# Side-chain choices in a minibinder for a DUF928 protein

The target is a DUF928 domain-containing protein from Cyanophyceae. Its binding site combines a face of beta strands with neighboring loops.

Target sequence, possibly one domain of the protein: MPTKNKFLLRYLQLGTALLITLSALSIWTMPSSAARVVFKPPGDRAPKTSAGGASRNDSTCGIASNKPPGENVTPLLPESDIGLTLAEHPTIFIYVPETSAKAVFFSIQDANSNNIYQDYLNLPQKAGIIRVKLPISSPGLKVDQKYKWSLAMICTPSLEPDSPFVSGWIHRVSFANTLNNTQNLTLDSVIKLAASGLWYDTIFTLAELRRAQPNNQILTTSWQDLLNSVGLNAIANEPVIN

Starting minibinder, 69 residues: SIQELVDELGVSEEEAEKIKERMKKVFLPELIEKGLTEENLKKYFEKVEERAEMYLEYELFEKNKRENQ

Folding the sequences together gives this model.
Amino acid sequence: MPTKNKFLLRYLQLGTALLITLSALSIWTMPSSAARVVFKPPGDRAPKTSAGGASRNDSTCGIASNKPPGENVTPLLPESDIGLTLAEHPTIFIYVPETSAKAVFFSIQDANSNNIYQDYLNLPQKAGIIRVKLPISSPGLKVDQKYKWSLAMICTPSLEPDSPFVSGWIHRVSFANTLNNTQNLTLDSVIKLAASGLWYDTIFTLAELRRAQPNNQILTTSWQDLLNSVGLNAIANEPVIN
Amino acid sequence: SIQELVDELGVSEEEAEKIKERMKKVFLPELIEKGLTEENLKKYFEKVEERAEMYLEYELFEKNKRENQ
Repeated sequence: MPTKNKFLLRYLQLGTALLITLSALSIWTMPSSAARVVFKPPGDRAPKTSAGGASRNDSTCGIASNKPPGENVTPLLPESDIGLTLAEHPTIFIYVPETSAKAVFFSIQDANSNNIYQDYLNLPQKAGIIRVKLPISSPGLKVDQKYKWSLAMICTPSLEPDSPFVSGWIHRVSFANTLNNTQNLTLDSVIKLAASGLWYDTIFTLAELRRAQPNNQILTTSWQDLLNSVGLNAIANEPVIN
Repeated sequence: SIQELVDELGVSEEEAEKIKERMKKVFLPELIEKGLTEENLKKYFEKVEERAEMYLEYELFEKNKRENQ
């Protein structure tokens, strides 16, 4: 019966077309985009003010003074050395390379050099990114005020004048109600915060998302994208260790 | 200011000079690498002052901690 062979050929061609369309559907169902987190600076570039320079105590700290950025104490900040925040008690992120130092001296001052917060902070015994939160027990930052934070490595029994040292600025702002809807712990909120120039809120929110979802590769890529967008490629793969 | 911190700490003139010279040494290699322009010299001395204030604030914090124990 010649018609039986024609039906079989039609079914084989339909089967081939179905497999091709299923493969095409698989391509269409692949995630076409991970949201890319890119920080938009809110204002002028300030001069670089990294104060984590070379010191005569490099061998006692175990930090080589002649190494490129990201191999010394490195603030997680844009090149302007200032970041905006909505937070009354922000979190500051600093990369600390492998070191013999067991503690740092940390401070926050207002624009008149009045101390808001000073303390010794213990270091983990490994290289990585540390978080320093302004404690709830200390005075909070005021809206439309600028504050200077600093971190110095304690490489000997006490702080020495040439110990490794970094600093940066925080400007607390208030924004229109559009950003009040971005307080959720979501990647969409991170993207909006980054686009609005809210550095400290961006990095904090993304770090908290990553802590909650440590195996989520989209968040890991977003972290690397964020740090790369501000020239921190050298530490983009370093873990938060506290 | 640095002078106010020096006065409050009771630092000798000789000790203050040693501290200042150590701060200048910290940033001198960066200045030499970038070149001796007016802008770079201004930034160099600003960094020296910032570092000196941080160190003196630490010393004052330690002094006050001892006196309050």

The binder's second helix lies against the target loop around P161, while its third runs past that loop and across strands bearing target F105, K148 and F165. All structures and binding effects here are computed estimates, not measurements. Each mutant is built from and compared with the parent sequence, the best design up to that point.

## 1. V6A/F27Y/E50D/E57I

Is V6A/F27Y/E50D/E57I neutral as far as predicted binding goes?

Prediction: No, it is highly detrimental. In the parent, binder E50 forms a salt bridge with target K148 and a hydrogen bond with target S167, while binder E57 hydrogen-bonds to target N115. Aspartate may be too short, and isoleucine's side chain cannot hydrogen-bond. However, the mutant cannot be placed reliably on the target, and no substitution can be blamed individually.

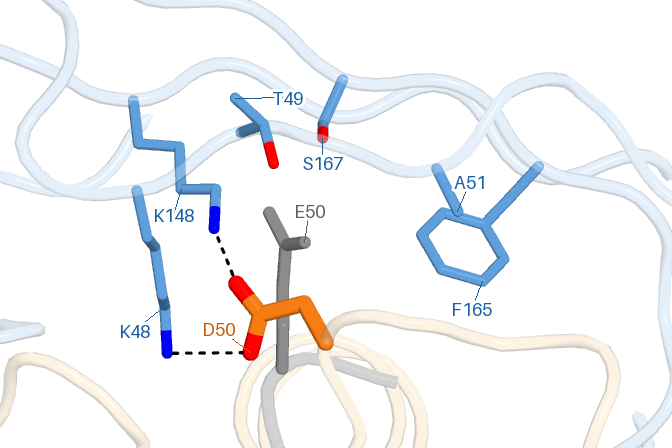
E50D near target K148, F165 and S167, with the old side chain gray, the new one orange and target residues blue. The close-ups each come from a single predicted structure, whose polar contacts are dashed; the discussion ignores those that don't recur across predictions.

## 2. V26R

What would you expect V26R to do to binding strength, if anything?

Prediction: Probably strengthen it greatly. On helix 2, valine merely rests against target D162. Arginine keeps that contact and adds a salt bridge, so matching the loop's negative charge likely explains the gain. V26R joins the parent sequence.

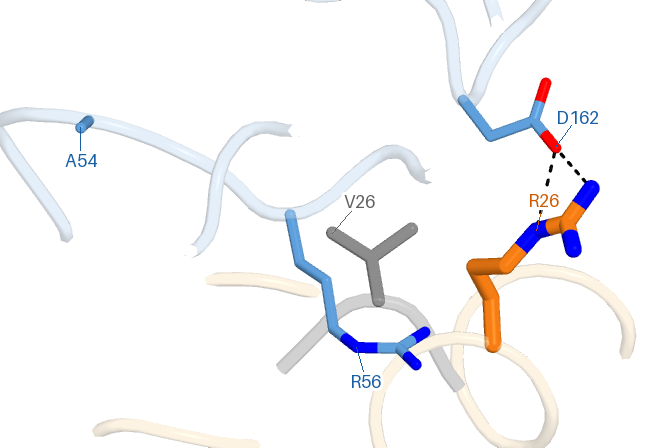
V26R beside target A54, R56 and D162.

## 3. R51Q

Before R51Q goes on the order sheet, is it expected to hurt binding?

Prediction: No, it is essentially neutral. At this helix 3 position, both side chains hydrogen-bond to the backbone of target P161 and S163 and lie against target F165. Donating hydrogen bonds seems to matter more than charge. The parent is unchanged.

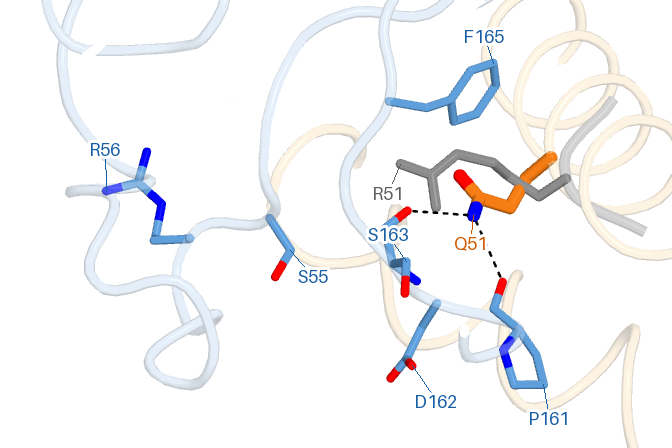
R51Q with target P161, S163 and F165.

## 4. R26V/F27Y/R51Q/M54F

Does R26V/F27Y/R51Q/M54F show enhanced predicted affinity over the parent sequence?

Prediction: Yes, enhanced. Binder F54, on helix 3, keeps methionine's contacts with target A152, L159 and F165, loses P161, and adds target strand residues F105, S150 and L151. Binder Q51 preserves the backbone hydrogen bonds, Y27 only grazes the target, and V26 gives up the salt bridge to target D162.

The ring's broader packing plausibly outweighs that loss, although M54F is not tested alone. All four substitutions are carried forward.

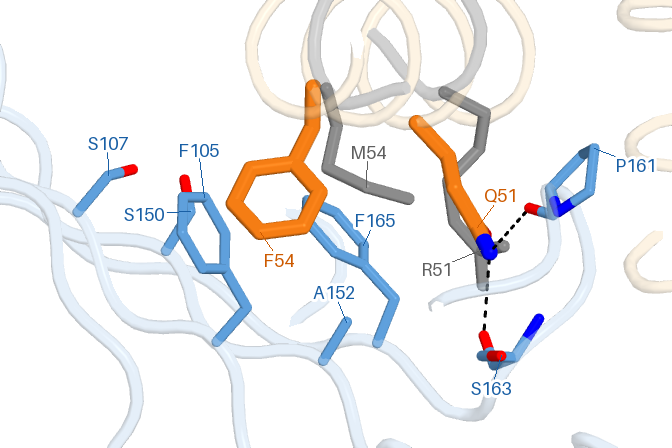
M54F and R51Q among target F105, S150, A152, P161, S163 and F165.

## 5. Q51N

Is Q51N a neutral change for modelled binding?

Prediction: No, it is strongly detrimental. Asparagine still touches target F165 but loses the hydrogen bonds to the backbone of target P161 and S163. It carries the same amide on a chain one carbon shorter, which suggests that reach is what glutamine and arginine both supply.

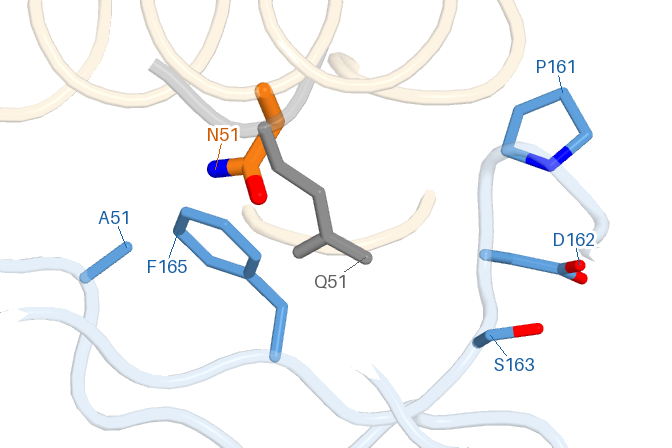
Q51N beside target P161, S163 and F165.

## 6. K47L

What effect, if any, would you expect K47L to have on binding?

Prediction: Probably none. Lysine on helix 3 only brushes target T49, S50 and A51, whereas leucine settles against them. Meanwhile, binder E50 loses its hydrogen bond to the target A51 backbone. These changes may cancel or may both be minor, and the parent keeps K47.

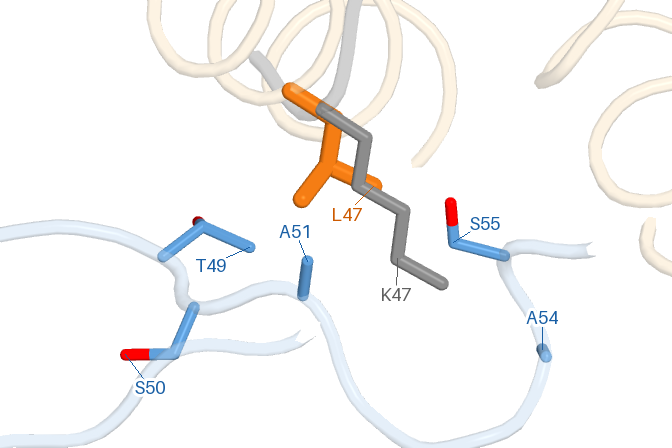
K47L along target T49, S50 and A51.

## 7. Y58W

Before ordering Y58W, should we expect it to hurt binding?

Prediction: No, it is about neutral. Tryptophan on helix 3 retains packing with target F105 and L159 and a hydrogen bond to target Y120. It gains target S158 but loses packing with Y120 and the bond to the L159 backbone. Either aromatic side chain apparently serves, and the parent keeps Y58.

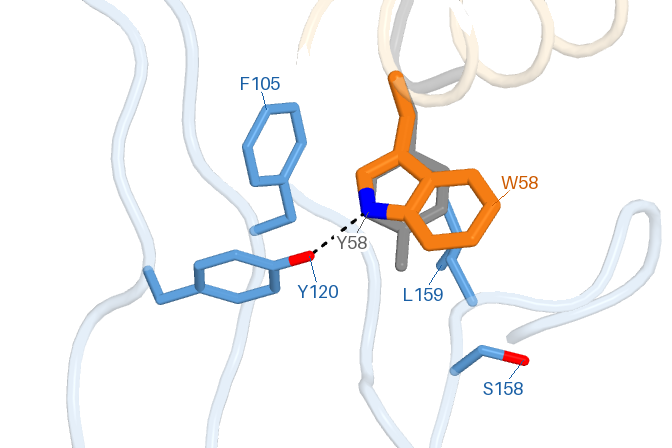
Y58W among target F105, Y120, S158 and L159.

## 8. Y55P

Does the Y55P mutant have higher predicted affinity than the parent sequence?

Prediction: No, far lower. Binder Y55 covers target L159, E160 and P161, and with proline the model finds no dependable arrangement of the complex. Proline removes the aromatic ring and lacks the backbone NH that a helix uses, so it may both weaken packing and distort helix 3.

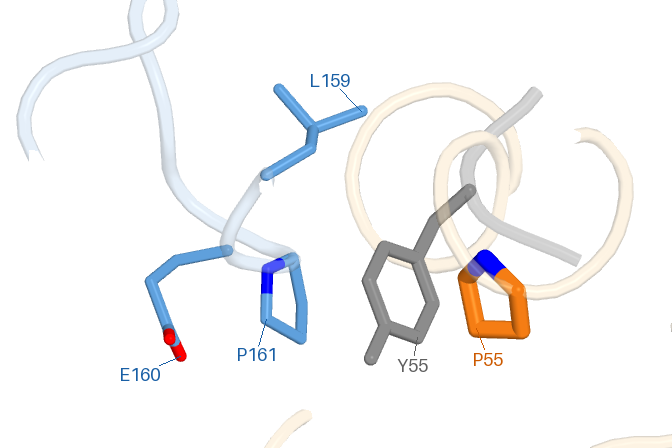
Y55P laid onto the parent's pose, beside target L159, E160 and P161.

## 9. E57L

As far as predicted binding goes, is E57L neutral?

Prediction: No, it is detrimental. Glutamate on helix 3 hydrogen-bonds to target Q109 and N115, while leucine only leans on Q109. A hydrocarbon probably suits these amides poorly. Binder E50 also loses its bond to target A51, but the same loss is tolerated in K47L.

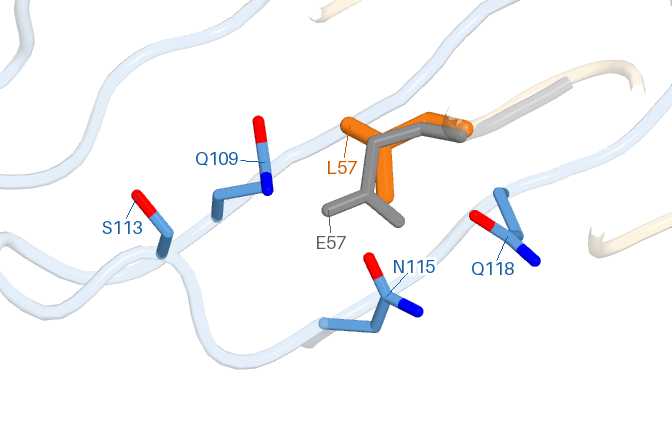
E57L near target Q109, N115 and Q118.

## 10. Y55I

How would you expect Y55I to affect binding strength, if at all?

Prediction: Probably weaken it greatly. Isoleucine touches target L159 and P161 but no longer E160, and new contacts from binder K47 and Y58 do not compensate. A compact, branched side chain seems a poor replacement for a broad ring across this loop.

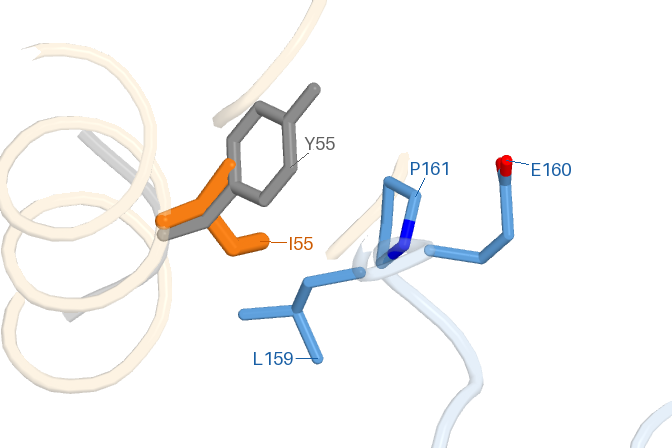
Y55I with target L159, E160 and P161.

## 11. M23H/E46R/Y55H/E62K

Before M23H/E46R/Y55H/E62K is ordered, is it predicted to hurt binding?

Prediction: Yes, binding suffers. Binder H23 loses target P161, R46 loses target T49, H55 retains only target P161, and K62 lacks glutamate's hydrogen bond to target Y120. The binder shifts, breaking its R22 salt bridges to target E160 and D162, although binder K18 now pairs with E160. The cost cannot be assigned to one substitution.

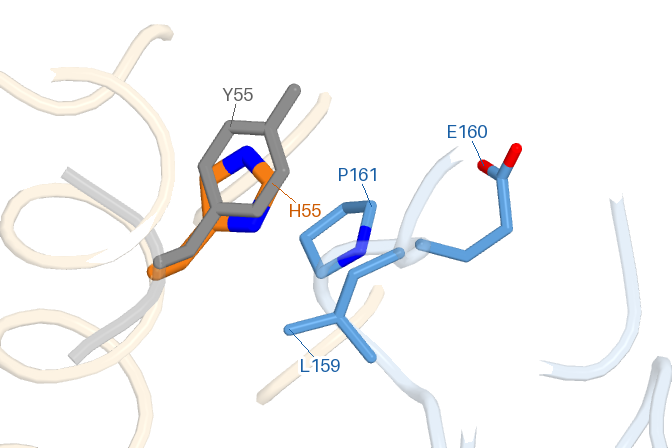
Y55H beside target L159, E160 and P161.

## 12. E57S

Does E57S enhance computed affinity relative to the parent sequence?

Prediction: No, it is comparable. Serine keeps a hydrogen bond to target N115 and exchanges target Q109 for Q118. Set beside E57L, this suggests that the position needs polarity more than length or negative charge. The parent keeps E57.

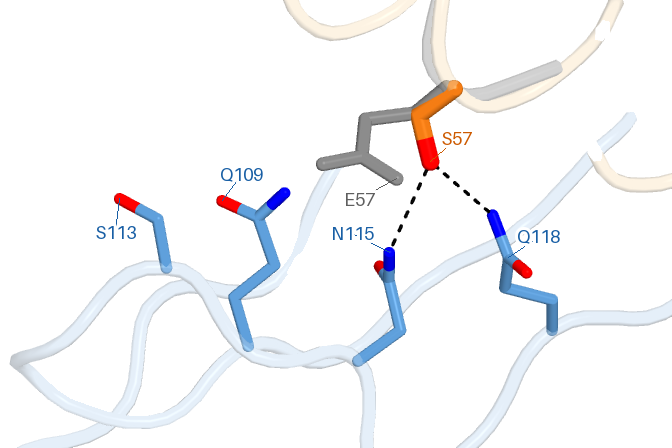
E57S near target Q109, N115 and Q118.

## 13. E30D/E33Y/E46K/E50K

Is E30D/E33Y/E46K/E50K neutral for predicted binding?

Prediction: No, it is very detrimental. E50K replaces the salt bridge to target K148 with a glancing encounter between like charges, and loses contacts with target A51, F165 and S167. Binder K46 also lets go of target T49, while binder positions 30 and 33 make little or no contact. The charge reversal at 50 is the likeliest cause, though it is not isolated.

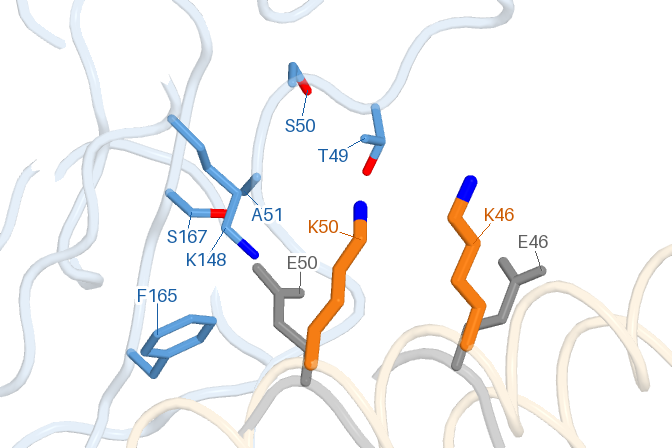
E50K and E46K with target T49, K148, F165 and S167.

## 14. E50W/Q51W/Y55M/E57Y

What would you expect E50W/Q51W/Y55M/E57Y to do to binding?

Prediction: Probably weaken it severely. Binder W50 and Y57 find new contacts, including target W169 and S113, respectively. Yet W50 cannot form the salt bridge to target K148, W51 loses the bonds to the target loop's backbone, and M55 touches only target L159. Added bulk apparently cannot replace these interactions, even with binder E53 now pairing with K148. The individual effects remain unresolved.

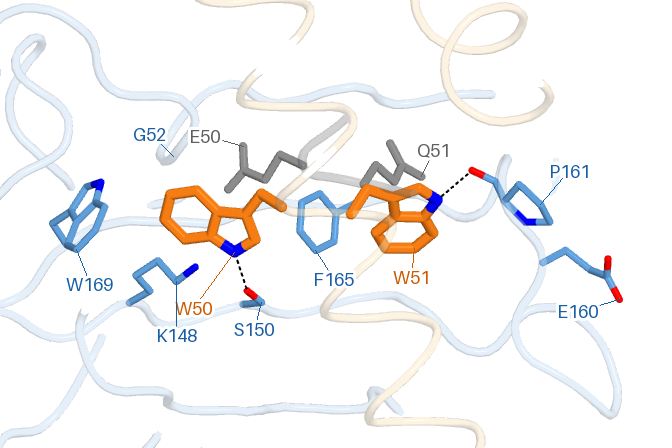
E50W and Q51W among target K148, S150, P161, F165 and W169.

## 15. M23F

Before M23F joins the order sheet, is it likely to harm binding?

Prediction: Yes, binding is weaker. Both side chains on helix 2 rest against target P161, and binder Y58 gains contact with target S158, so the contacts do not explain the decline. The rigid ring may fit less easily than flexible methionine.

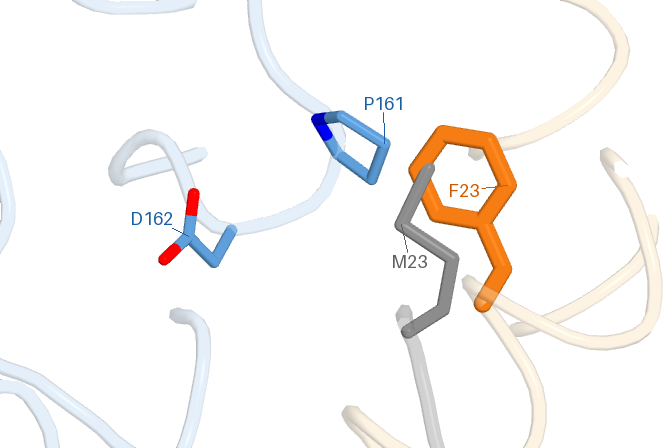
M23F beside target P161 and D162.

## 16. A16L

Does the A16L mutant show enhanced modelled affinity over the parent sequence?

Prediction: Yes, enhanced. Neither residue at this helix 2 position makes steady contact with the target, so the interface offers no explanation. Leucine might improve packing within the binder itself. A16L is carried forward.

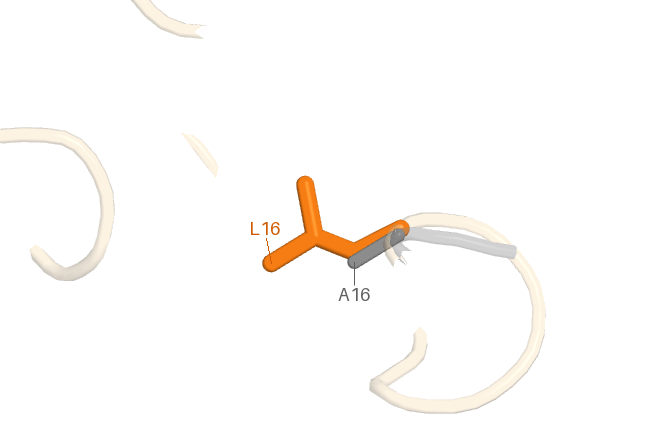
A16L, with no target residue close enough to be drawn.

## 17. E53K

Is E53K a neutral change as far as expected binding goes?

Prediction: Yes, neutral. Both residues on helix 3 hydrogen-bond to target S113, whose hydroxyl can donate or accept, which may explain the indifference to charge. Binder E57 loses its bond to target N115 without evident cost. The parent keeps E53.

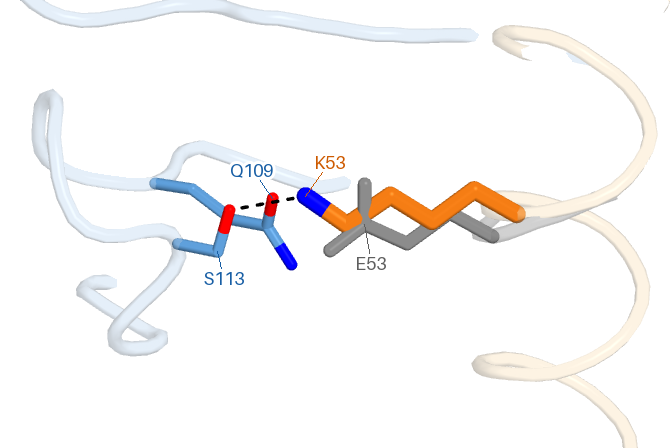
E53K near target Q109 and S113.

## The resulting design

The best design overall is mutant 16, which carries A16L/F27Y/R51Q/M54F relative to the start. It is predicted to bind far better than the starting design, with a confidently modelled interface.

Final sequence: SIQELVDELGVSEEELEKIKERMKKVYLPELIEKGLTEENLKKYFEKVEEQAEFYLEYELFEKNKRENQ

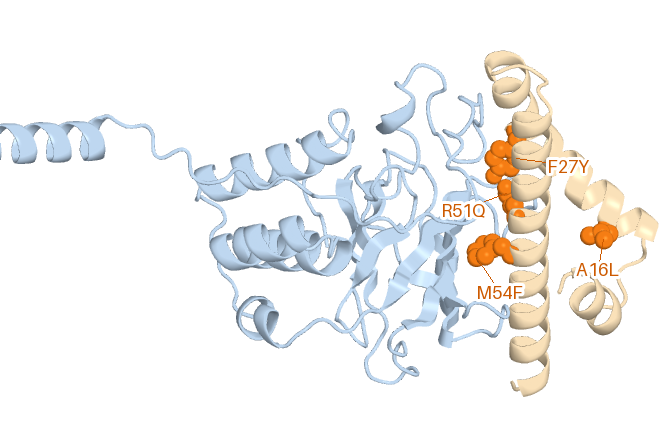
The whole final complex, with the target pale blue, the binder pale orange and side chains that differ from the start as orange spheres.

## What this target wants from a binder

The predictions favor an aromatic face on binder helix 3. F54 spans target F105, A152 and F165, Y55 covers target L159 to P161, and Y58 and F61 meet target F105 and Y120. Tryptophan also serves at binder position 58, while F61 is never varied.

Beside this face, they favor polar groups with enough reach: glutamate at binder position 50 for target K148 and S167, and glutamine or arginine at 51 for the target loop's backbone. Binder position 57 accepts glutamate or serine, and 53 tolerates either charge.

On helix 2, the favored design sets R22 against target E160 and D162, M23 against target P161, and L16 away from the interface. Arginine at binder position 26 is strongly favored on its own, but is untested alongside F54.

The predictions argue against asparagine at binder position 51, proline or isoleucine at 55, leucine at 57 and phenylalanine at 23. Every mutant that replaces E50 also fares much worse, although each carries other substitutions too.